# Designing a minibinder against a DUF7768 protein

The target is a DUF7768 domain-containing protein from Aurantimonas coralicida, and the sequence used may cover just one domain of it.

Target sequence: METHKLAILCAPFRKRSAGDITRMKRAKSELLKRGWLPIFLPDTLVDVLDDDDDEQRVLAVAASSFFCRTMADFPDAEMVVVGLHMTVGMRSDVASWLDAGGPAPRNIADVIFNGEKEEVDDGGNH

The starting binder has 88 residues and three helices.

Starting sequence: SSSSSSSSAEAAAREARIQELKRQGRELFKELREPYEEAEASGDDEALDRVERSEKWIEIERLQFEVWLLEIEEELEEKRRRRREEEQ

Here is the predicted structure of the unmutated complex.
């Protein structure tokens, strides 16, 4: 039906509640069903980060922001935000994506509820 | 740029939009607060999924997300304006 799209996931990572974990699992599952490849960069960094080192935390935030800026120009990549609580890291990621010219991020509820190609207003203008 | 009155009207409209979205979100959340808090505290995945798939919860997420984007975009516009003024 559809080719794969990349979903650059923006979600809480540190001090996650059981609810945060469940939301991410659901988001990944629903995106896969819709032909998206979900990518949550922090999952790839957990094995190399020392939570007790503030400088490594700063580097992780910077790496995440760099990833978001870089992916803003990538074809068929969209940022998808998961969760109601907007952490400092999530805010940084969204700002980096937008400042790099990335299209308006979508909330996971919008993706799950509306489907992929639905134009919801004036031809999708922002 | 145009006059500051044009920018001021746009800022006022954005702020009014933000406040209305927050109001709508608070009203919807009142009905879901207790089931949400119980589900999250218990770690019961099925209960949490049930709450978060409801139409009311989905609308809360959309409202909160729109508020957040409006605030970030305003911050970015201000940064870009300050950079332009410093260069000129």
């Amino acid at each position: 039906m559809e080719t794969h799209k990349l979903a650059i996931l923006c979600a809480p990572f540190r001090k996650r509640s059981a609810g945060d974990i469940t939301r991410m699992k659901r988001a990944k599952s629903e995106l896969l069903k819709r032909g998206w490849l979900p990518i949550f960069l922090p999952d790839t960094l957990v094995d190399v980060l020392d939570d007790d080192d503030d400088e490594q935390r700063v580097l992780a935030v910077a790496a995440s922001s760099f990833f978001c800026r870089t992916m803003a120009d990538f074809p068929d990549a969209e940022m998808v935000v998961v969760g109601l609580h907007m952490t400092v890291g999530m805010r940084s990621d969204v700002a980096s994506w937008l400042d790099a010219g990335g299209p308006a991020p979508r909330n996971i509820a919008d993706v799950i509820f509306n489907g992929e190609k639905e134009e919801v207003d004036d031809g999708g203008n922002h | 740029s145009s006059s500051s009155s044009s920018s001021s009207a746009e800022a006022a409209a954005r702020e009014a939009r933000i406040q209305e979205l927050k109001r709508q979100g608070r009203e919807l959340f009142k009905e879901l607060r207790e089931p949400y808090e119980e589900a999250e505290a218990s770690g019961d995945d099925e209960a949490l999924d049930r709450v978060e798939r409801s139409e009311k919860w989905i609308e809360i997420e959309r409202l909160q997300f729109e508020v957040w984007l409006l605030e970030i975009e305003e911050e970015l516009e201000e940064k870009r304006r300050r950079r332009r003024e410093e260069e000129q």

The site on the target spans a helical stretch around G19, T22, R23 and R26, a patch formed by V81, L84, M86 and P105, and the nearby helix bearing R91 through D99. Every structure and binding effect described here is computed rather than measured. Each round makes changes to the template, meaning the best design so far, and is judged against it.

## Round 1: E40F and R80M

Binder E40, in helix 1, hydrogen-bonds to target S17 and forms a salt bridge with target R23, close to the like-charged target D20. Binder R80, in helix 3, pairs with target D99. If E40F and R80M are introduced, does predicted binding go down?

Prediction: Yes, it drops sharply. The variant cannot be placed on the target with confidence. Losing two salt bridges is a plausible cause, though neither change is tested alone.

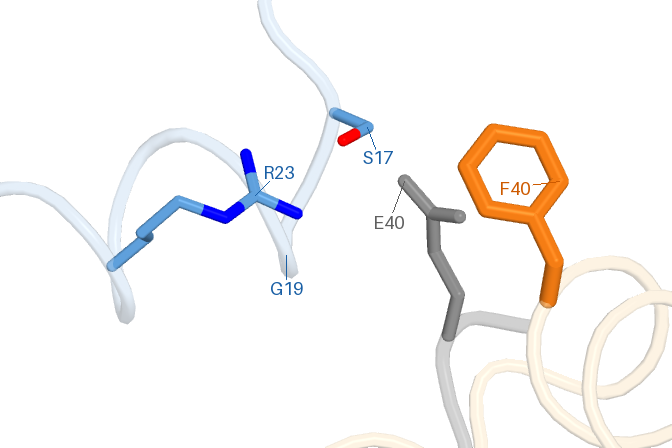
E40F is shown with target S17, G19 and R23, with the old side chain gray, the new one orange and target residues blue. Dashes in these pictures mark polar contacts in a single prediction; the description keeps to bonds found in a majority of the models.

## Round 2: E52D and L69F

Binder E52, in helix 2, rests against target R23 and pairs with its charge. Binder L69, in helix 3, touches target P105. Is the E52D/L69F variant a stronger or weaker predicted binder than the template?

Prediction: Much weaker. No reliable bound arrangement emerges. Aspartate may be too short to reach the arginine, or phenylalanine too bulky beside the proline.

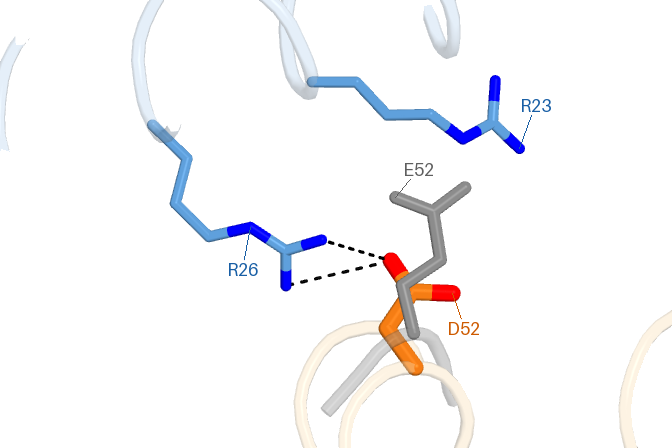
E52D is shown with target R23 and R26.

## Round 3: D45W, F65Y and R80I

Binder D45, in helix 2, touches and hydrogen-bonds to target T22. F65, in binder helix 3, nestles among target V81, P105, R106 and N107, while binder R80 pairs with target D99. With D45W, F65Y and R80I, is the binder expected to hold on as well as before?

Prediction: No, it holds on far less well. Its position on the target is too uncertain to read contacts from. A bulky tryptophan, a hydroxyl in a snug site and a lost salt bridge could each contribute.

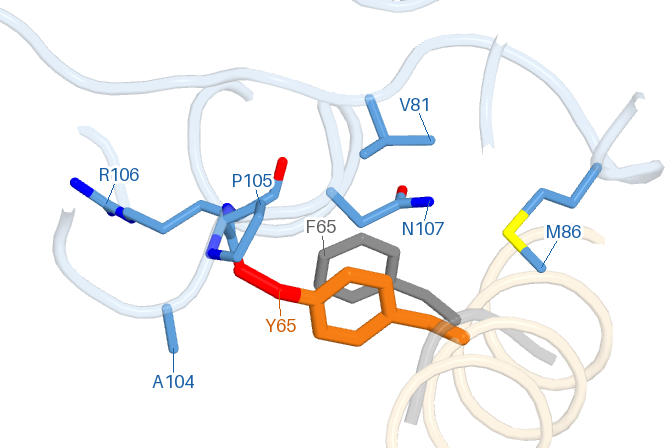
F65Y is shown with target V81, M86, A104, P105, R106 and N107.

## Round 4: R62L and Q64Y

In binder helix 3, R62 forms a salt bridge with target D110, and Q64 leans on target L84. Would R62L with Q64Y count as maturing the predicted affinity?

Prediction: Yes, it matures affinity, and this variant becomes the template. L62 lies against target N107, A109 and D110, while Y64 keeps the L84 contact. Binder E61 gains target N107, and binder I60 leaves L84. Added nonpolar surface may outweigh the lost salt bridge, but the credit belongs to the pair.

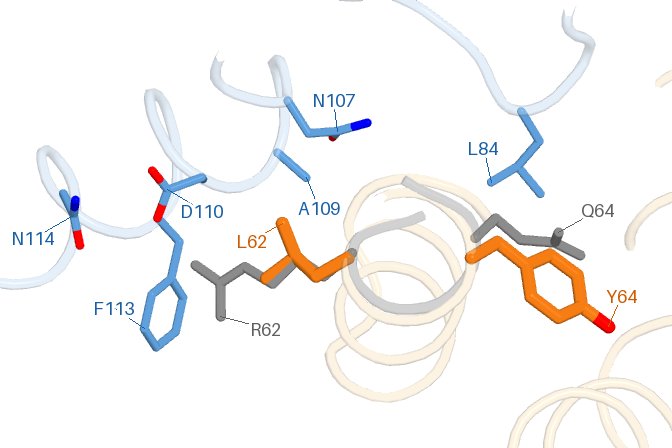
R62L and Q64Y are shown with target L84, N107, A109, D110, F113 and N114.

## Round 5: D45N, L62Y and R83E

Binder D45 hydrogen-bonds to target T22, and binder L62 covers target N107, A109 and D110. R83, late in binder helix 3, only grazes target D99. Do D45N, L62Y and R83E improve modelled recognition of the target?

Prediction: No, recognition worsens. N45 just brushes T22, Y62 just brushes D110, and E83 has no stable partner. Binder I60 regains target L84 and binder K79 pairs with D99, but these gains apparently cannot offset looser contact at two places.

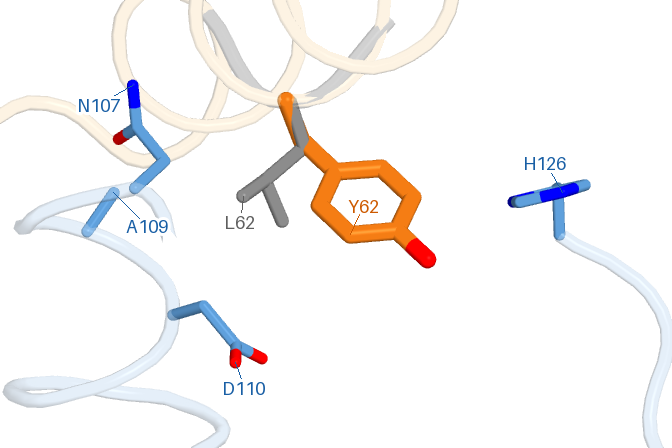
L62Y is shown with target N107, A109, D110 and H126.

## Round 6: E61L

Binder E61, in helix 3, sits against target L84 and N107. Does E61L undermine the template's predicted binding?

Prediction: Yes, it undermines it. Leucine touches the same two residues, yet binder D45, on another helix, loses its hydrogen bond and packing with target T22. The binder may shift slightly, but the local contacts do not explain why.

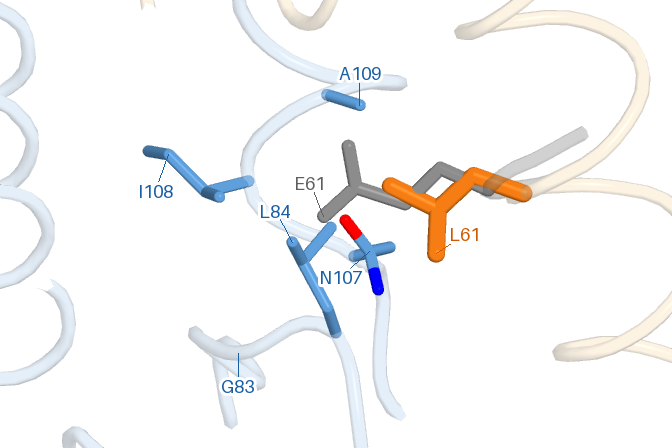
E61L is shown with target G83, L84, N107, I108 and A109.

## Round 7: W68D

In the template, W68 of binder helix 3 spreads across target V81, M86, M90 and V94. If W68D is introduced, does predicted binding go down?

Prediction: No, it rises greatly, and W68D joins the template. D68 still touches target M86, hydrogen-bonds to its backbone and forms a salt bridge with target R91. Binder F65 now reaches M86 too. The likely lesson is that this hydrophobic-looking spot offers polar partners that a small acid can satisfy, while removing the large ring may make room for F65.

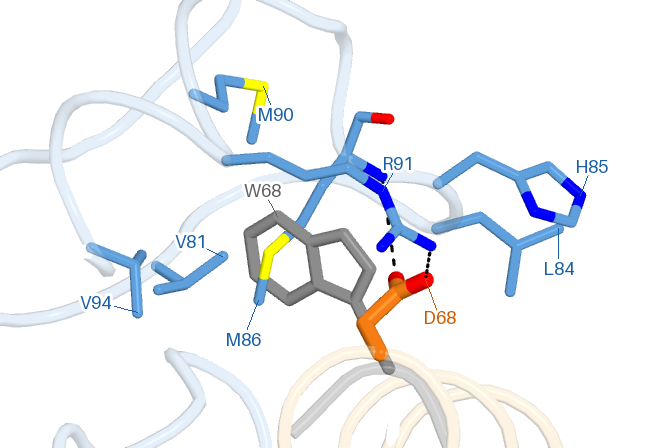
W68D is shown with target V81, L84, H85, M86, M90, R91 and V94.

## Round 8: E40D, D45P and L69I

Binder E40 pairs with target R23, binder D45 touches and hydrogen-bonds to target T22, and binder L69 meets target P105. Is the E40D/D45P/L69I variant a stronger or weaker predicted binder than the template?

Prediction: Stronger, and all three changes carry forward. D40 keeps the salt bridge and adds a hydrogen bond to target S17 and a backbone-to-backbone one with target G19, despite lying near target D20. P45 rests on T22, which now hydrogen-bonds to the backbone of binder G43. I69 only skims target M86, V94 and P105, and binder Y36 loses a hydrogen bond to R23.

The new backbone bonds suggest a closer fit around the turn between binder helices 1 and 2, though no single change can be credited.

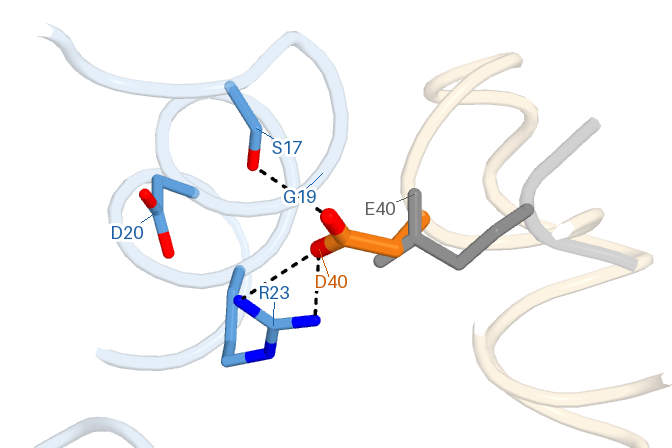
E40D is shown with target S17, G19, D20 and R23.

## Round 9: E71Q and K79M

In binder helix 3, E71 forms a salt bridge with target R91, and K79 has no lasting contact. With E71Q and K79M, is the binder expected to hold on as well as before?

Prediction: Yes, about as well, so the template stays. Q71 hydrogen-bonds to R91, M79 grazes target D99, and binder Y36 picks up target L84. The charge at 71 may be dispensable because binder D68 already supplies an acid for R91.

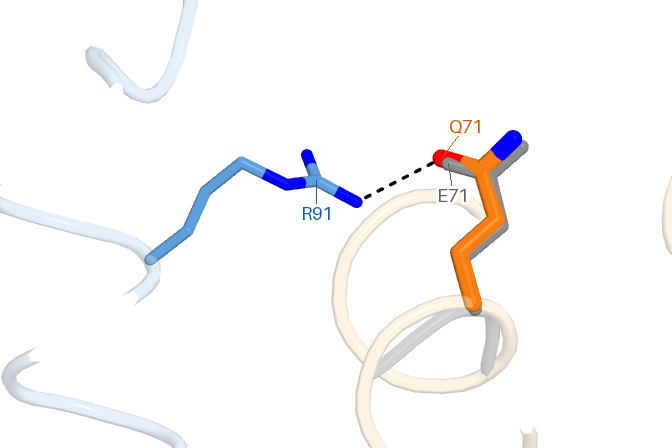
E71Q is shown with target R91.

## Round 10: L48E

Binder L48, in helix 2, lies against target G19 and T22. Would L48E count as maturing the predicted affinity?

Prediction: No, it erodes affinity severely. E48 hardly reaches G19, and binder D40 loses its hydrogen bonds to target S17 and G19. Glycine has no side chain, so leucine probably covers an exposed stretch of helix where a charged group fits poorly.

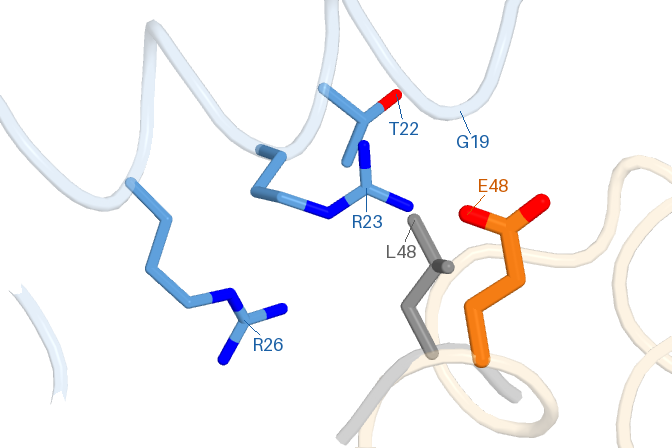
L48E is shown with target G19, T22, R23 and R26.

## Round 11: L48K

The template again offers binder L48 against target G19 and T22. Does L48K improve modelled recognition of the target?

Prediction: No, recognition becomes far worse. K48 makes no stable contact, and the same D40 hydrogen bonds disappear, although binder E75 gains a salt bridge with target R91. Since both charges fare badly, the likely problem is losing the nonpolar contact that seats this end of the binder.

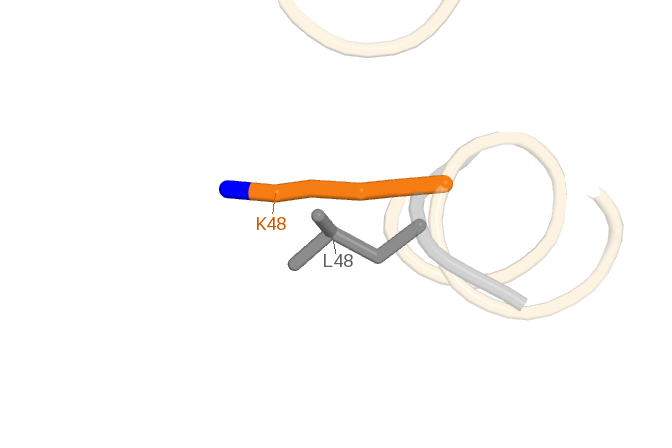
L48K is shown with the old binder laid onto the new pose, and no target residue is near enough to draw.

## Round 12: S6G, A47M and E55P

Binder S6, A47 and E55 sit in helices 1, 2 and 3 respectively, and none touches the target consistently. Do S6G, A47M and E55P undermine the template's predicted binding?

Prediction: No, the variant keeps pace, and the template is unchanged. The new residues also stay clear of the target, while binder E75 pairs with target R91. Glycine and proline can disrupt helices, but may be tolerated here because they fall near helix starts.

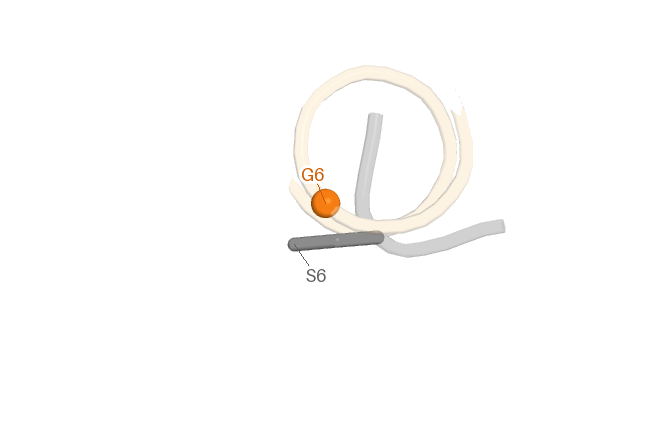
S6G is shown, with no target residue near enough to draw.

## Round 13: F29Y and E71Q

Binder F29, in helix 1, touches target L84, and binder E71 pairs with target R91. If F29Y and E71Q are introduced, does predicted binding go down?

Prediction: No, it holds steady, and the template stays. Y29 keeps the L84 contact, Q71 hydrogen-bonds to R91, and binder E75 adds a salt bridge there. These conservative swaps seem to leave both target residues adequately served.

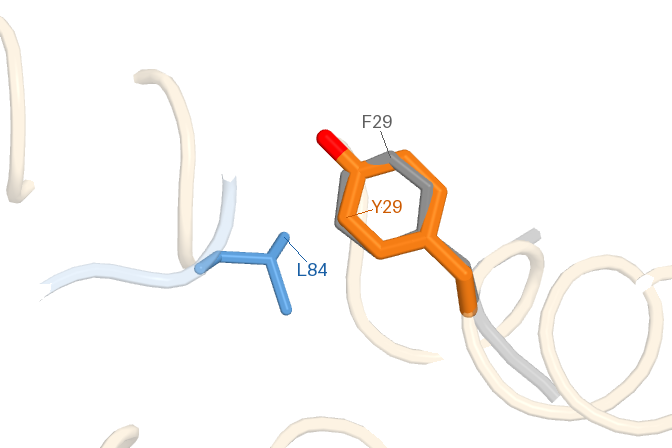
F29Y is shown with target L84.

## Round 14: A47M, L62R and E86A

Binder L62 now touches only target N107. Binder A47 and E86, the latter near the end of helix 3, have no regular partners. Is the A47M/L62R/E86A variant a stronger or weaker predicted binder than the template?

Prediction: Neither, it is about on par and is not adopted. None of the new residues makes a stable contact, and binder E61 loses N107. Leucine at 62 thus appears inessential in this template, whatever it contributes in round 4.

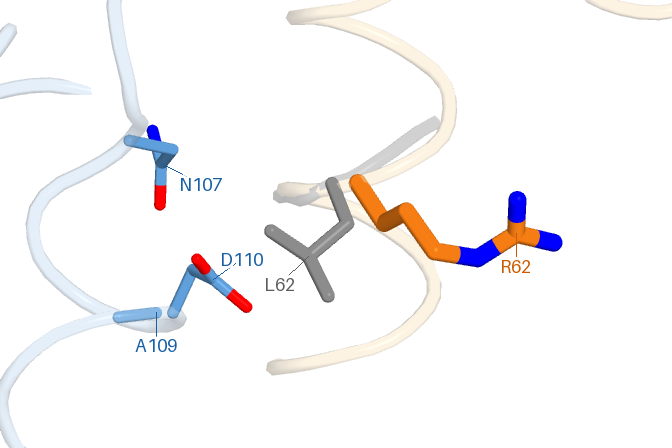
L62R is shown with target N107, A109 and D110.

## Round 15: F29L, R53T and I72V

Binder F29 touches target L84. R53, in binder helix 2, pairs with target E30 and leans on target F113. I72, in binder helix 3, sits on target R91, V94 and A95. With F29L, R53T and I72V, is the binder expected to hold on as well as before?

Prediction: Yes, roughly as well, leaving the template in place. L29 loses L84, T53 keeps only F113, and V72 retains all three partners. Small gains may compensate: binder Y36 hydrogen-bonds to target R23, and binder D68 and I69 engage target M86 more closely.

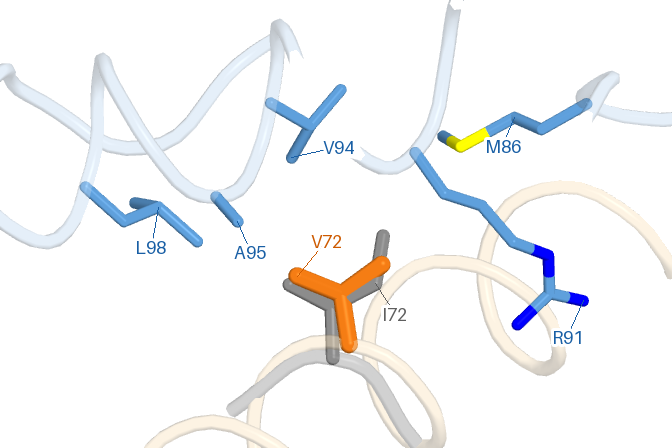
I72V is shown with target M86, R91, V94, A95 and L98.

## Round 16: P45R, R53L and I72V

Binder P45 rests on target T22, binder R53 meets target E30 and F113, and binder I72 covers target R91, V94 and A95. Would P45R, R53L and I72V count as maturing the predicted affinity?

Prediction: No, affinity stays about flat, and the template stands. R45 touches T22 and target R26, placing like charges together. L53 keeps F113, and V72 keeps its partners. Binder Y36 gains target L84, while binder E61 and D68 hydrogen-bond to target N107 and the M86 backbone, respectively. The salt bridge to E30 again seems expendable.

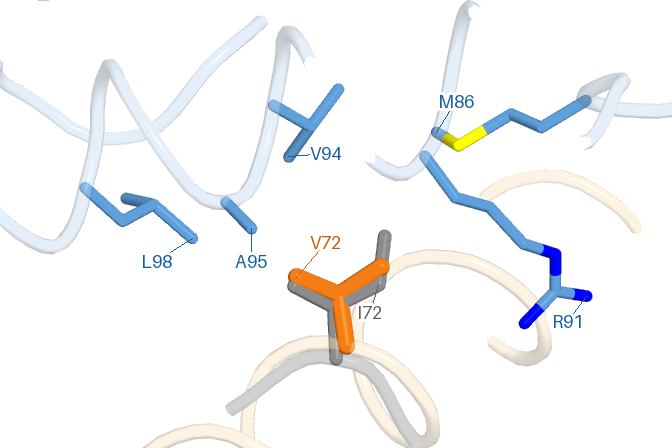
I72V is shown with target M86, R91, V94, A95 and L98.

## The overall best design

The round 8 template is the best design, carrying E40D, D45P, R62L, Q64Y, W68D and L69I. It is predicted to bind far better than the start, with a confidently modelled interface.

Final sequence: SSSSSSSSAEAAAREARIQELKRQGRELFKELREPYEEADASGDPEALDRVERSEKWIEIELLYFEVDILEIEEELEEKRRRRREEEQ

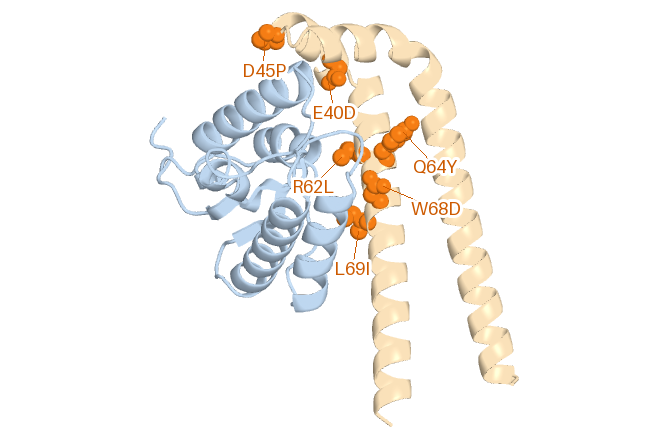
The whole final complex is shown with the target pale blue, the binder pale orange and side chains that differ from the start as orange spheres.

## What this target wants from a binder

The predictions most clearly favor a small acid at binder 68, facing target M86 and R91, and a nonpolar leucine at binder 48, over target G19 and T22. They also favor keeping glutamate rather than leucine at binder 61.

In the best model, binder acids D40, D49 and E52 meet target R23 and R26, with backbone hydrogen bonds around the nearby turn. Binder F65 fills the patch at target V81, M86 and P105, and binder W57 and Y64 cover target L84. Aliphatic residues at binder 72 and 76 line the target helix from R91 to D99, where binder R80 adds a salt bridge. These roles rest on contacts and grouped changes, so they are less certain. Binder positions 29, 53 and 71 tolerate the substitutes tried.

The predictions argue against either charge at binder 48 and tryptophan at 68. They also suggest caution with aromatics at 40, 45, 62 or 69, tyrosine at 65, a shorter acid at 52 and loss of R80, although each of these appears only alongside other changes.